# Side-chain changes in a minibinder directed at a coral YqaJ domain

Target, from the YqaJ viral recombinase domain-containing protein of Acropora cervicornis: MEAIAMAFYLEIFKKNHKDVKYRECGQFIHETKQFLGASPDLLVECSCCGKGILEVKCSFCIANDIPTDLNLDYLVKINDEVTLKRKHSYYTQVQGQFGVTKREWCHFLVYTKKGYHLERIQLDKDYWLTLVDSLDWFYVNHLKPASK

Starting design, an 84-residue minibinder: MSEELKREVEEVRKELKKIREENLKEFEKEYGNLEGFEKAKDKIEDASIFLGEQILEIYKMTKDRKYVLNIMKDVMKYLIKKYV

Structure prediction before any mutation:
């Protein structure tokens, strides 16, 4: 399912963007906050939009349905548009990946055999600023080796 | 990351959400009538979601489900204490 979803995305990306490049990647580690990691599904770029990431979600619970706000708890309809909930951990996952990869946009794909949801998520700098204190606490108490 | 690991991570994410929601429910029972409760709840929720994703990165490296669930419990205790 996921490999099919990535191939589908790449066909759309190549059709709609210029000079497309992409590669699979492993886990990224933040250069200065080494306790931050990220594992995007693809690194992508094009001459028209610059460097971004791809995050793919495949749902077995709705394999025979089009992804919507009515059948997935992480989607919501705002002004007649279906979008990823800001309060869902997938939004947080994407925002964390921006800090580690130093990329500022993500194509977020939800894919099923019956259809898909694709949106562009931008870096939310205010989101990061509200979380800094808790992240430093977390590092000290759960990530820092004893010698640090 | 393999598709099997991704499914395991999604299962752990659901368990972290359950721990978060149970702790927020108990927080509301104890402090729900205090002035500023809704603002504190919102901050605790945002921080716990963010730290939950960092806990999942630890799971990817350790594969230790019990350990990371205990970390999430510690996170919830810390956040509730911080904002009360």
């Amino acid at each position: 399912m996921e490999a099919i979803a990535m191939a589908f995305y790449l066909e759309i990306f190549k059709k709609n963007h210029k000079d497309v490049k992409y590669r699979e990647c492993g886990q990224f580690i933040h250069e200065t906050k080494q306790f931050l990691g990220a594992s995007p599904d693809l690194l992508v770029e094009c001459s028209c939009c610059g460097k971004g990431i791809l995050e793919v979600k495949c749902s077995f619970c709705i394999a025979n349905d089009i992804p919507t706000d009515l059948n997935l708890d992480y989607l919501v309809k705002i002004n007649d548009e279906v979008t990823l909930k800001r309060k869902h951990s997938y939004y947080t996952q994407v925002q964390g990946q921006f800090g580690v990869t130093k990329r500022e946009w993500c194509h977020f794909l939800v894919y099923t055999k019956k259809g898909y949801h694709l949106e562009r998520i931008q870096l939310d700098k205010d989101y990061w600023l509200t979380l800094v204190d808790s992240l430093d606490w977390f590092y000290v108490n759960h990530l820092k080796p004893a010698s640090k | 990351m393999s598709e099997e690991l991704k499914r395991e991570v999604e299962e752990v994410r659901k368990e972290l959400k359950k721990i978060r929601e149970e702790n927020l429910k108990e927080f509301e029972k104890e402090y729900g009538n205090l002035e500023g409760f809704e603002k504190a709840k919102d901050k605790i929720e945002d921080a716990s979601i963010f730290l939950g994703e960092q806990i999942l990165e630890i799971y990817k490296m350790t594969k230790d489900r019990k350990y990371v669930l205990n970390i999430m419990k510690d996170v919830m205790k810390y956040l509730i204490k911080k904002y009360v």

The site included a hydrophobic helical surface around the target's Leu131, Leu135, Trp137 and Phe138, bordered by a basic loop carrying Arg86 and Lys87. The binder's second and third helices lay across it, while its first helix reached charged residues nearby. All structures were predicted, and every binding outcome was inferred from them without measurement.

## Trial 1: methionine in place of Leu51, glutamate in place of Tyr78

In the starting design, Leu51 (helix 2) lay against the target's Ser134, Leu135 and Phe138, and Tyr78 (helix 3) against its Trp137. When both changes were introduced, the predicted complex was about as tight as before, and neither was kept. Met51 retained Leu135 and Phe138, whereas Glu78 only grazed the target's His142. A new hydrogen bond from binder Gln54 to the target backbone may have offset lost packing.

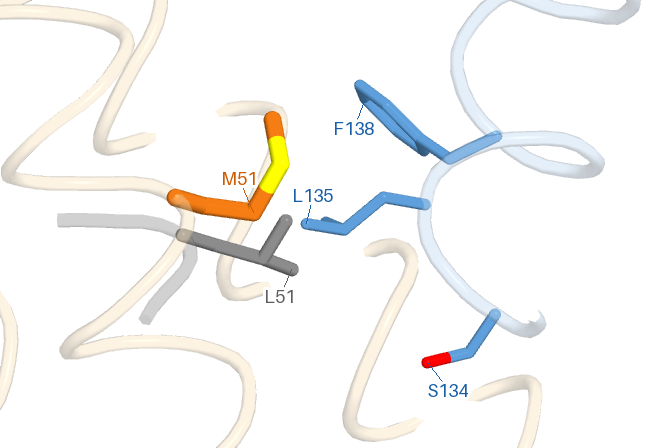
Methionine (orange) in place of Leu51 (gray), with target Ser134, Leu135 and Phe138 (blue). These views use one predicted model apiece and draw its polar contacts as dashes; a bond that most other predictions lack is treated as absent in the text.

## Trial 2: lysine in place of Glu53, tryptophan in place of Tyr78

Binder Glu53 (helix 2) touched the target's Ser89, Thr92 and Gln93, and Tyr78 its Trp137. Given these changes, the variant was expected to roughly equal the working design in binding and was set aside. Its placement was uncertain, so contacts could not explain the tie.

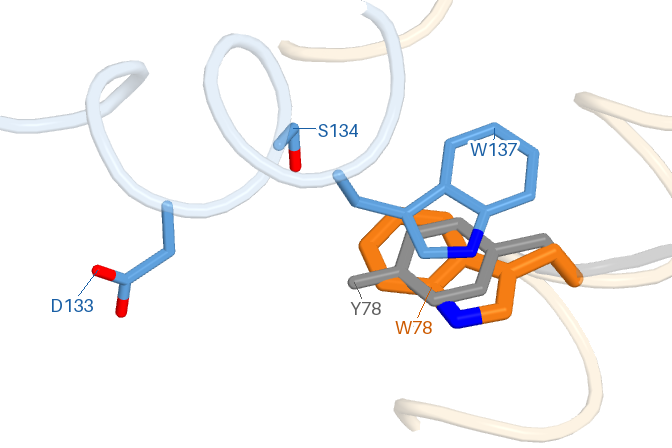
Tryptophan in place of Tyr78, overlaid on the earlier pose beside target Asp133, Ser134 and Trp137.

## Trial 3: glutamate in place of Lys6

Binder Lys6 (helix 1) formed salt bridges with the target's Glu2 and Asp41. The Glu6 variant's predicted grip was far tighter, and it became the working design. Glu6 made no lasting target contact, but binder Asp42 gained a salt bridge to the target's Arg86 and a backbone hydrogen bond to its Lys87. Reversing the charge probably released helix 1 from an acidic patch, letting helix 2 settle against the basic loop.

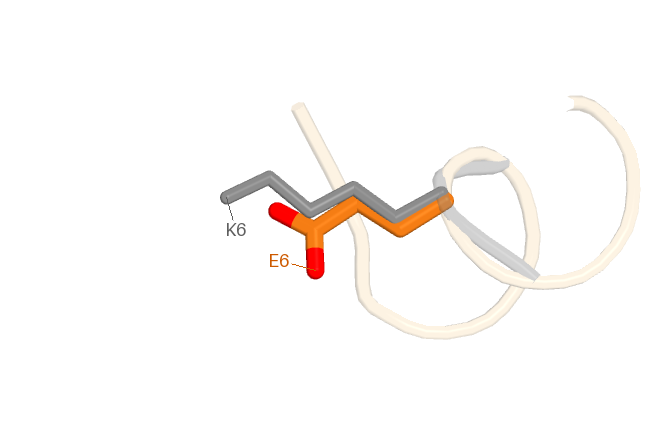
Glutamate in place of Lys6, with the old binder overlaid on the new pose and no target residue close enough to draw.

## Trial 4: isoleucine in place of Glu45, leucine in place of Ile71

Binder Glu45 (helix 2) paired with the target's Lys87, and Ile71 (helix 3) touched its His142. With both changes, the modelled complex was much weaker, and they were dropped. The new residues touched the same partners, but isoleucine could not form a salt bridge. Binder Asp74 also lost its hydrogen bond to His142, so either change could have been responsible.

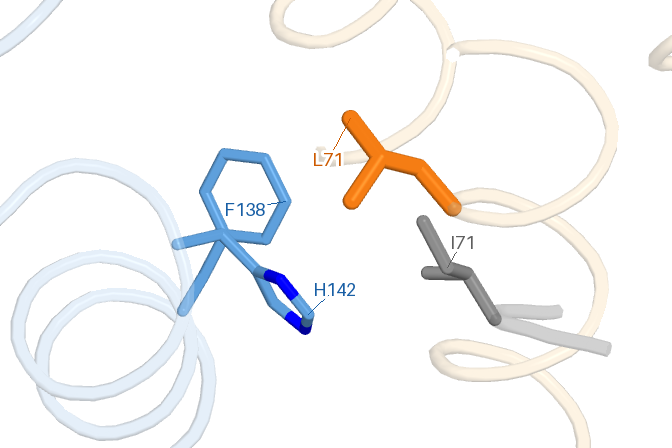
Leucine in place of Ile71, with target Phe138 and His142.

## Trial 5: glutamate in place of Asp46

Binder Asp46 (helix 2) formed salt bridges with the target's Arg86 and Lys87 and touched its Tyr127. Given glutamate, the variant was expected to fall short of the working design and was not retained. Glu46 kept Arg86 and Tyr127 but lost Lys87, and binder Asp42 lost its new bonds to the loop. The longer reach of the charge apparently disturbed this network.

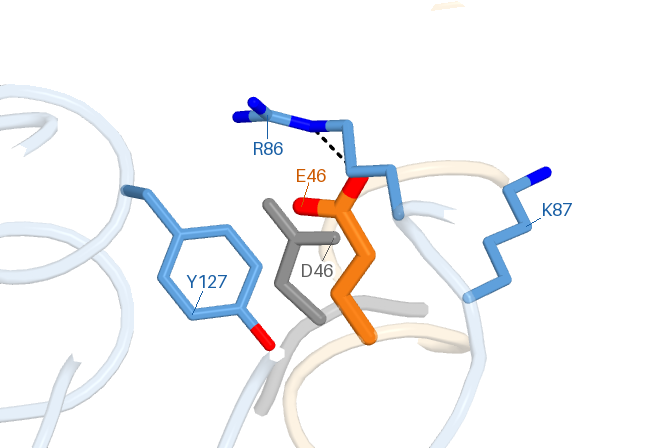
Glutamate in place of Asp46, with target Arg86, Lys87 and Tyr127.

## Trial 6: methionine in place of Tyr78

Binder Tyr78 now rested on the target's Ser134 and Trp137. The methionine variant's computed grip was far looser, and it was discarded. Met78 reached both residues, but binder Asp74 lost its hold on the target's Trp137 and His142. The ring may have steadied helix 3 in this pose, although its loss had been tolerated in the first trial, before Glu6.

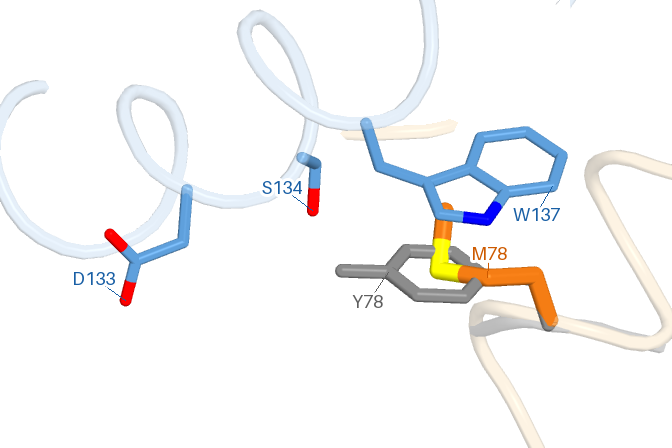
Methionine in place of Tyr78, with target Asp133, Ser134 and Trp137.

## Trial 7: leucine in place of Tyr78, arginine in place of Lys82

On helix 3, Tyr78 touched the target's Ser134 and Trp137, and Lys82 paired with its Asp133. When both were replaced, the predicted complex was much weaker, and the working design stood. No reliable pose emerged. Loss of the ring was a plausible cause, though arginine could also have contributed.

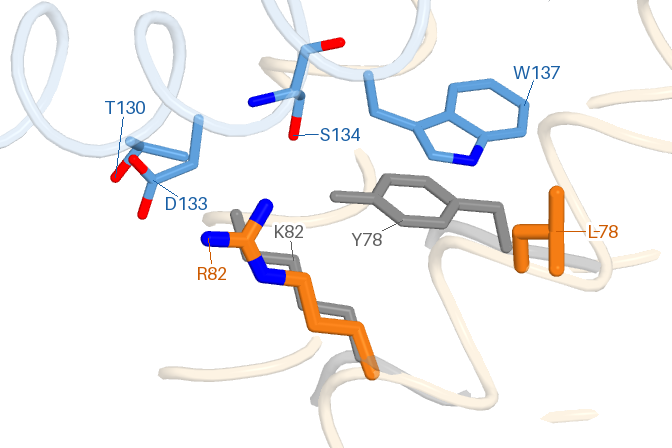
Leucine and arginine in place of Tyr78 and Lys82, overlaid on the earlier pose beside target Thr130, Asp133, Ser134 and Trp137.

## Trial 8: asparagine in place of Lys43, tryptophan in place of Asp46

Binder Lys43 (helix 2) touched the target's Thr130, while Asp46 bridged its Arg86 and Lys87. Given these changes, the variant was expected to bind about as well as the working design, which was retained. Asn43 kept Thr130, and Trp46 lay against the target's Lys87, Asp124 and Tyr127. Packing by the large ring perhaps compensated for the missing salt bridges.

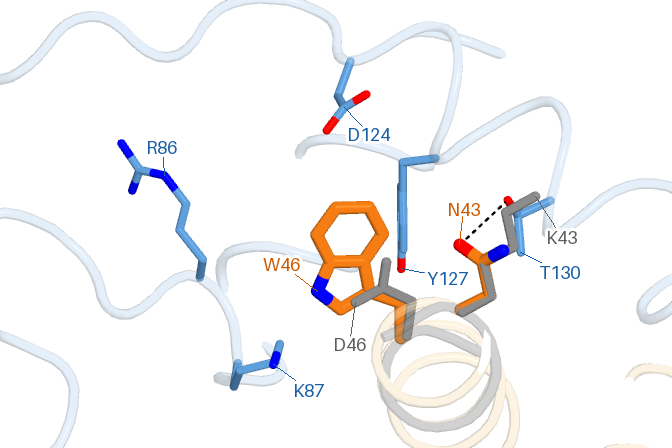
Asparagine and tryptophan in place of Lys43 and Asp46, with target Arg86, Lys87, Asp124, Tyr127 and Thr130.

## Trial 9: leucine in place of Ile55

Binder Ile55 (helix 2) sat against the target's Phe138. The leucine variant's predicted grip was looser, and isoleucine stayed. Leu55 still touched Phe138, while the distant bridge from binder Asp42 to target Arg86 disappeared. The contacts offered no clear local explanation.

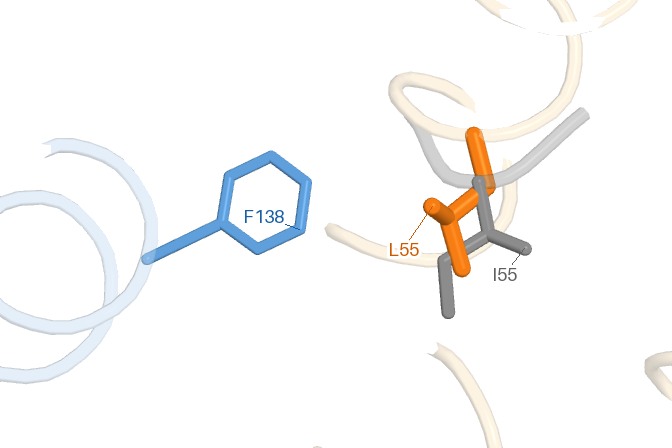
Leucine in place of Ile55, with target Phe138.

## Trial 10: threonine in place of Ala47, leucine in place of Gln54 and Ile58

Along helix 2, Ala47 grazed the target's Leu131 and Ser134, Gln54 touched its Phe138, and Ile58 its Phe138 and Leu143. With all three changes, the modelled complex was tighter, and this became the working design. Thr47 packed against Leu131, and Leu54 against the target's Leu36 and Phe138, while Leu58 made only glancing contacts. Better coverage of hydrophobic surface was a likely reason, but no single change could be credited.

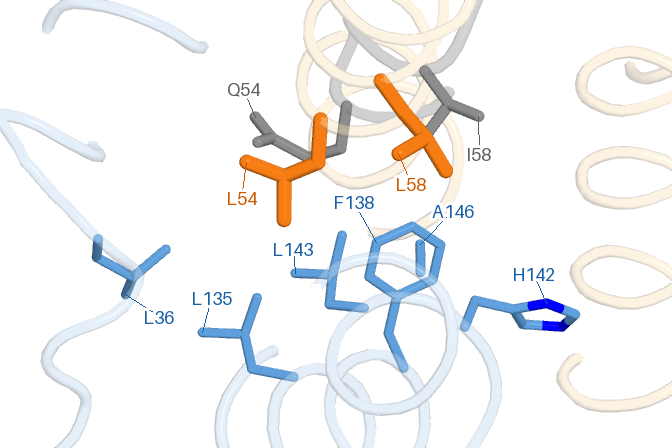
Leucine in place of Gln54 and Ile58, with target residues including Leu36, Phe138 and Leu143.

## Trial 11: threonine in place of Lys43 and Glu53

Binder Lys43 touched the target's Thr130, and Glu53 its Ser89. Given two threonines, the variant was expected to fall far short of the working design and was dropped. Thr43 kept its contact, but Thr53 scarcely reached Ser89 or the target's Gln93. Shorter, β-branched side chains may have cost both reach and helix stability.

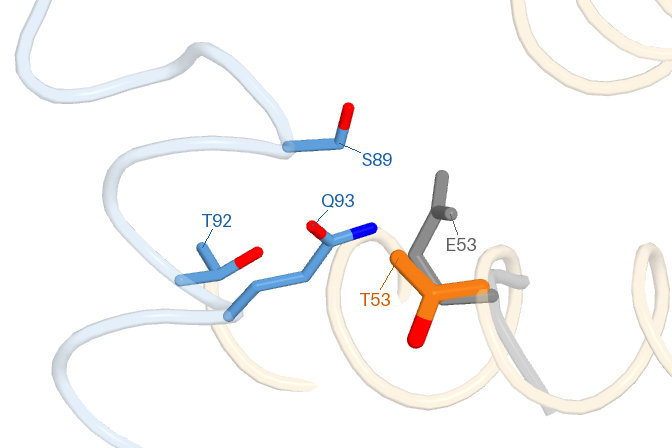
Threonine in place of Glu53, with target Ser89, Thr92 and Gln93.

## Trial 12: asparagine in place of Asp46 and Asp74, valine in place of Leu51

Binder Asp46 bridged the target's basic loop, Leu51 touched its Phe138, and Asp74 lay against its Trp137 and hydrogen-bonded to its His142. The variant's computed grip was far looser, and it was not kept. Without a dependable pose, the effects of removing two charges and shortening a hydrophobic side chain could not be separated.

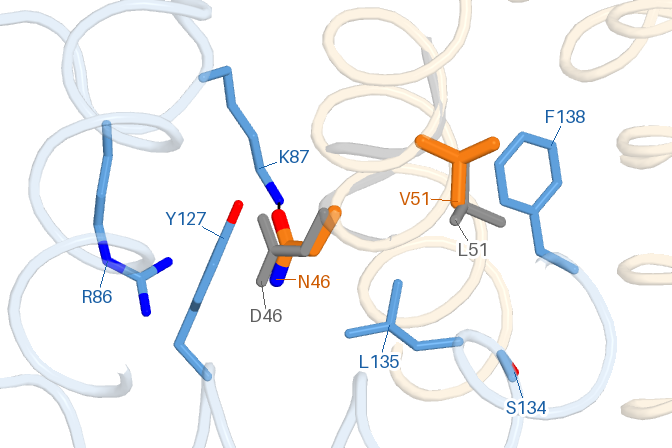
Asparagine and valine in place of Asp46 and Leu51, with target residues including Arg86, Lys87 and Phe138.

## Trial 13: isoleucine in place of Lys43, proline in place of Asp46, aspartate in place of Phe50

Binder Lys43 touched the target's Thr130 and Asp46 its basic loop, while Phe50 (helix 2) nestled among target Leu36, Thr92, Gly96, Tyr127, Leu131 and Leu135. When these changes were introduced, the predicted complex was much weaker, and all were discarded. The binder could not be placed with confidence. A charge in a hydrophobic pocket and a proline within a helix were both plausible causes.

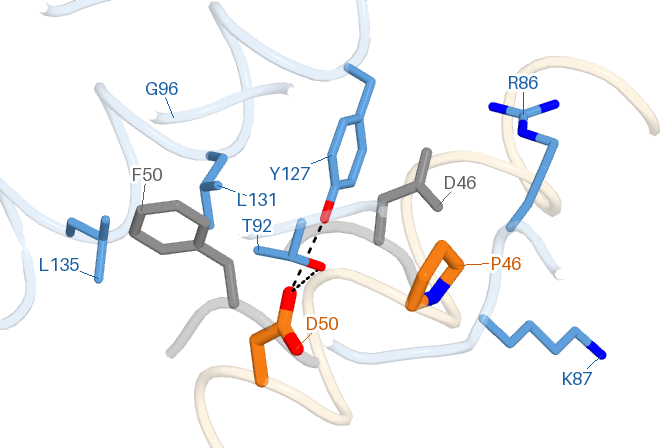
Proline and aspartate in place of Asp46 and Phe50, with target residues including Arg86, Thr92, Tyr127, Leu131 and Leu135.

## Trial 14: methionine in place of Asp46, aspartate in place of Gly52

Binder Asp46 paired with the target's Arg86 and Lys87 and touched its Tyr127, whereas Gly52 (helix 2) had no stable partner. Given both changes, the variant was expected to surpass the working design, and it took over that role. Met46 packed against the target's Arg86, Tyr91 and Tyr127, with a backbone hydrogen bond to Tyr127. Its flexible, nonpolar chain probably suited the aromatic rings. Asp52 made no steady contact but may have helped by stiffening the helix.

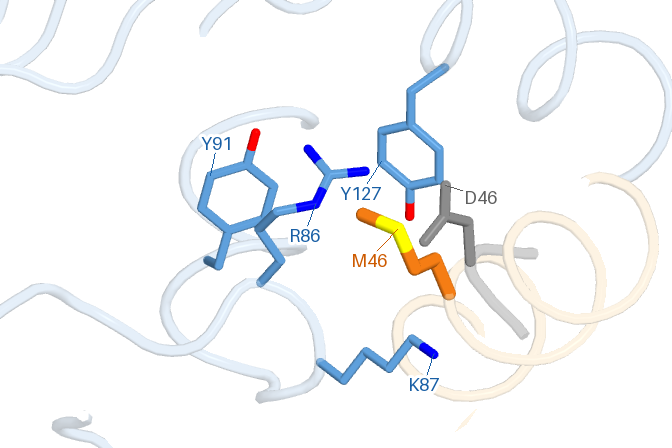
Methionine in place of Asp46, with target Arg86, Lys87, Tyr91 and Tyr127.

## Trial 15: tyrosine in place of Ile49, arginine in place of Lys82

Binder Ile49 (helix 2) fitted against the target's Lys87, His88, Ser89 and Thr92, and Lys82 hydrogen-bonded to its Ser134. The variant's predicted grip was far looser, and the working design stood. Tyr49 kept only Lys87 and His88, suggesting that the ring was too bulky. Arg82 lost the hydrogen bond and may have shared responsibility.

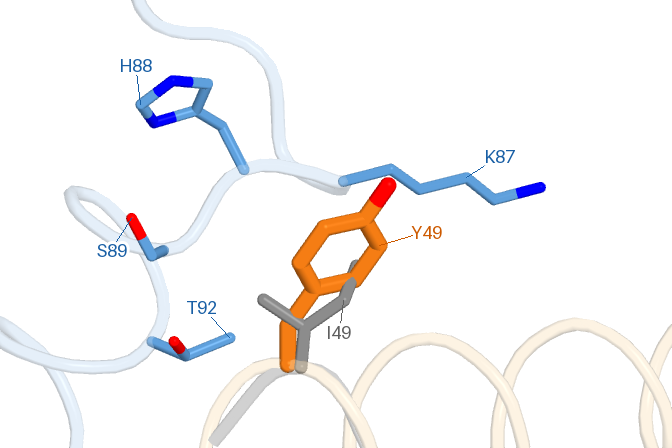
Tyrosine in place of Ile49, with target Lys87, His88, Ser89 and Thr92.

## Trial 16: glutamate in place of Met46, isoleucine in place of Leu58

Binder Met46 lay against the target's Arg86, Tyr91 and Tyr127, and Leu58 against its Leu143. With both changes, the modelled complex was much weaker, and neither was kept. Ile58 added contact with the target's Phe138. Glu46 formed a salt bridge with Arg86 but lost both tyrosines, and binder Ile49 lost most of its packing. Glutamate was the likelier cause, having already lowered predicted binding on its own.

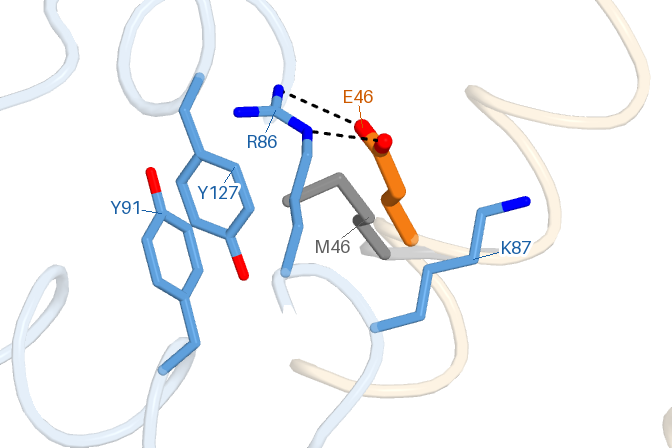
Glutamate in place of Met46, with target Arg86, Lys87, Tyr91 and Tyr127.

## The resulting design and the target's preferences

The best design came from trial 14 and carried Glu6, Met46, Thr47, Asp52, Leu54 and Leu58. Its interface was modelled with confidence, and its predicted binding far exceeded that of the starting design.

Final sequence: MSEELEREVEEVRKELKKIREENLKEFEKEYGNLEGFEKAKDKIEMTSIFLDELILELYKMTKDRKYVLNIMKDVMKYLIKKYV

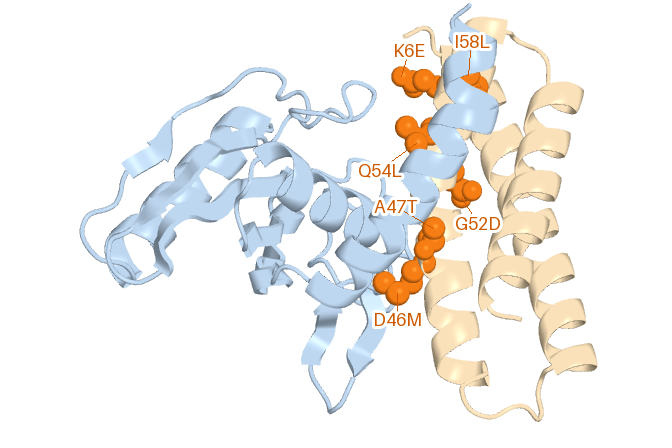
The final complex, with the target pale blue, the binder pale orange and the changed side chains as orange spheres.

The predictions favored a hydrophobic face on helix 2. Binder Phe50 occupied the pocket by the target's Leu131 and Leu135, compact Ile49 met its Ser89 and Thr92, and Met46 lay against its Tyr91 and Tyr127. Binder Leu51, Leu54, Ile55, Ile71 and Val75 surrounded the target's Phe138, and Tyr78 supplied an aromatic partner for its Trp137.

At the edges, the favored design placed acidic Asp42 and Glu45 by the target's Lys87, Lys43 by its Asp126, Asp74 by its His142 and Lys82 by its Ser134. Glutamate was preferred to lysine at binder position 6, despite making no steady contact.

The predictions argued against glutamate at binder position 46, leucine at 55 and, once Glu6 was present, methionine at 78. Proline at 46, a bulky ring at 49, a charge at 50, threonine at 43 and 53, and arginine at 82 also appeared unfavorable, although each was tried only alongside other changes.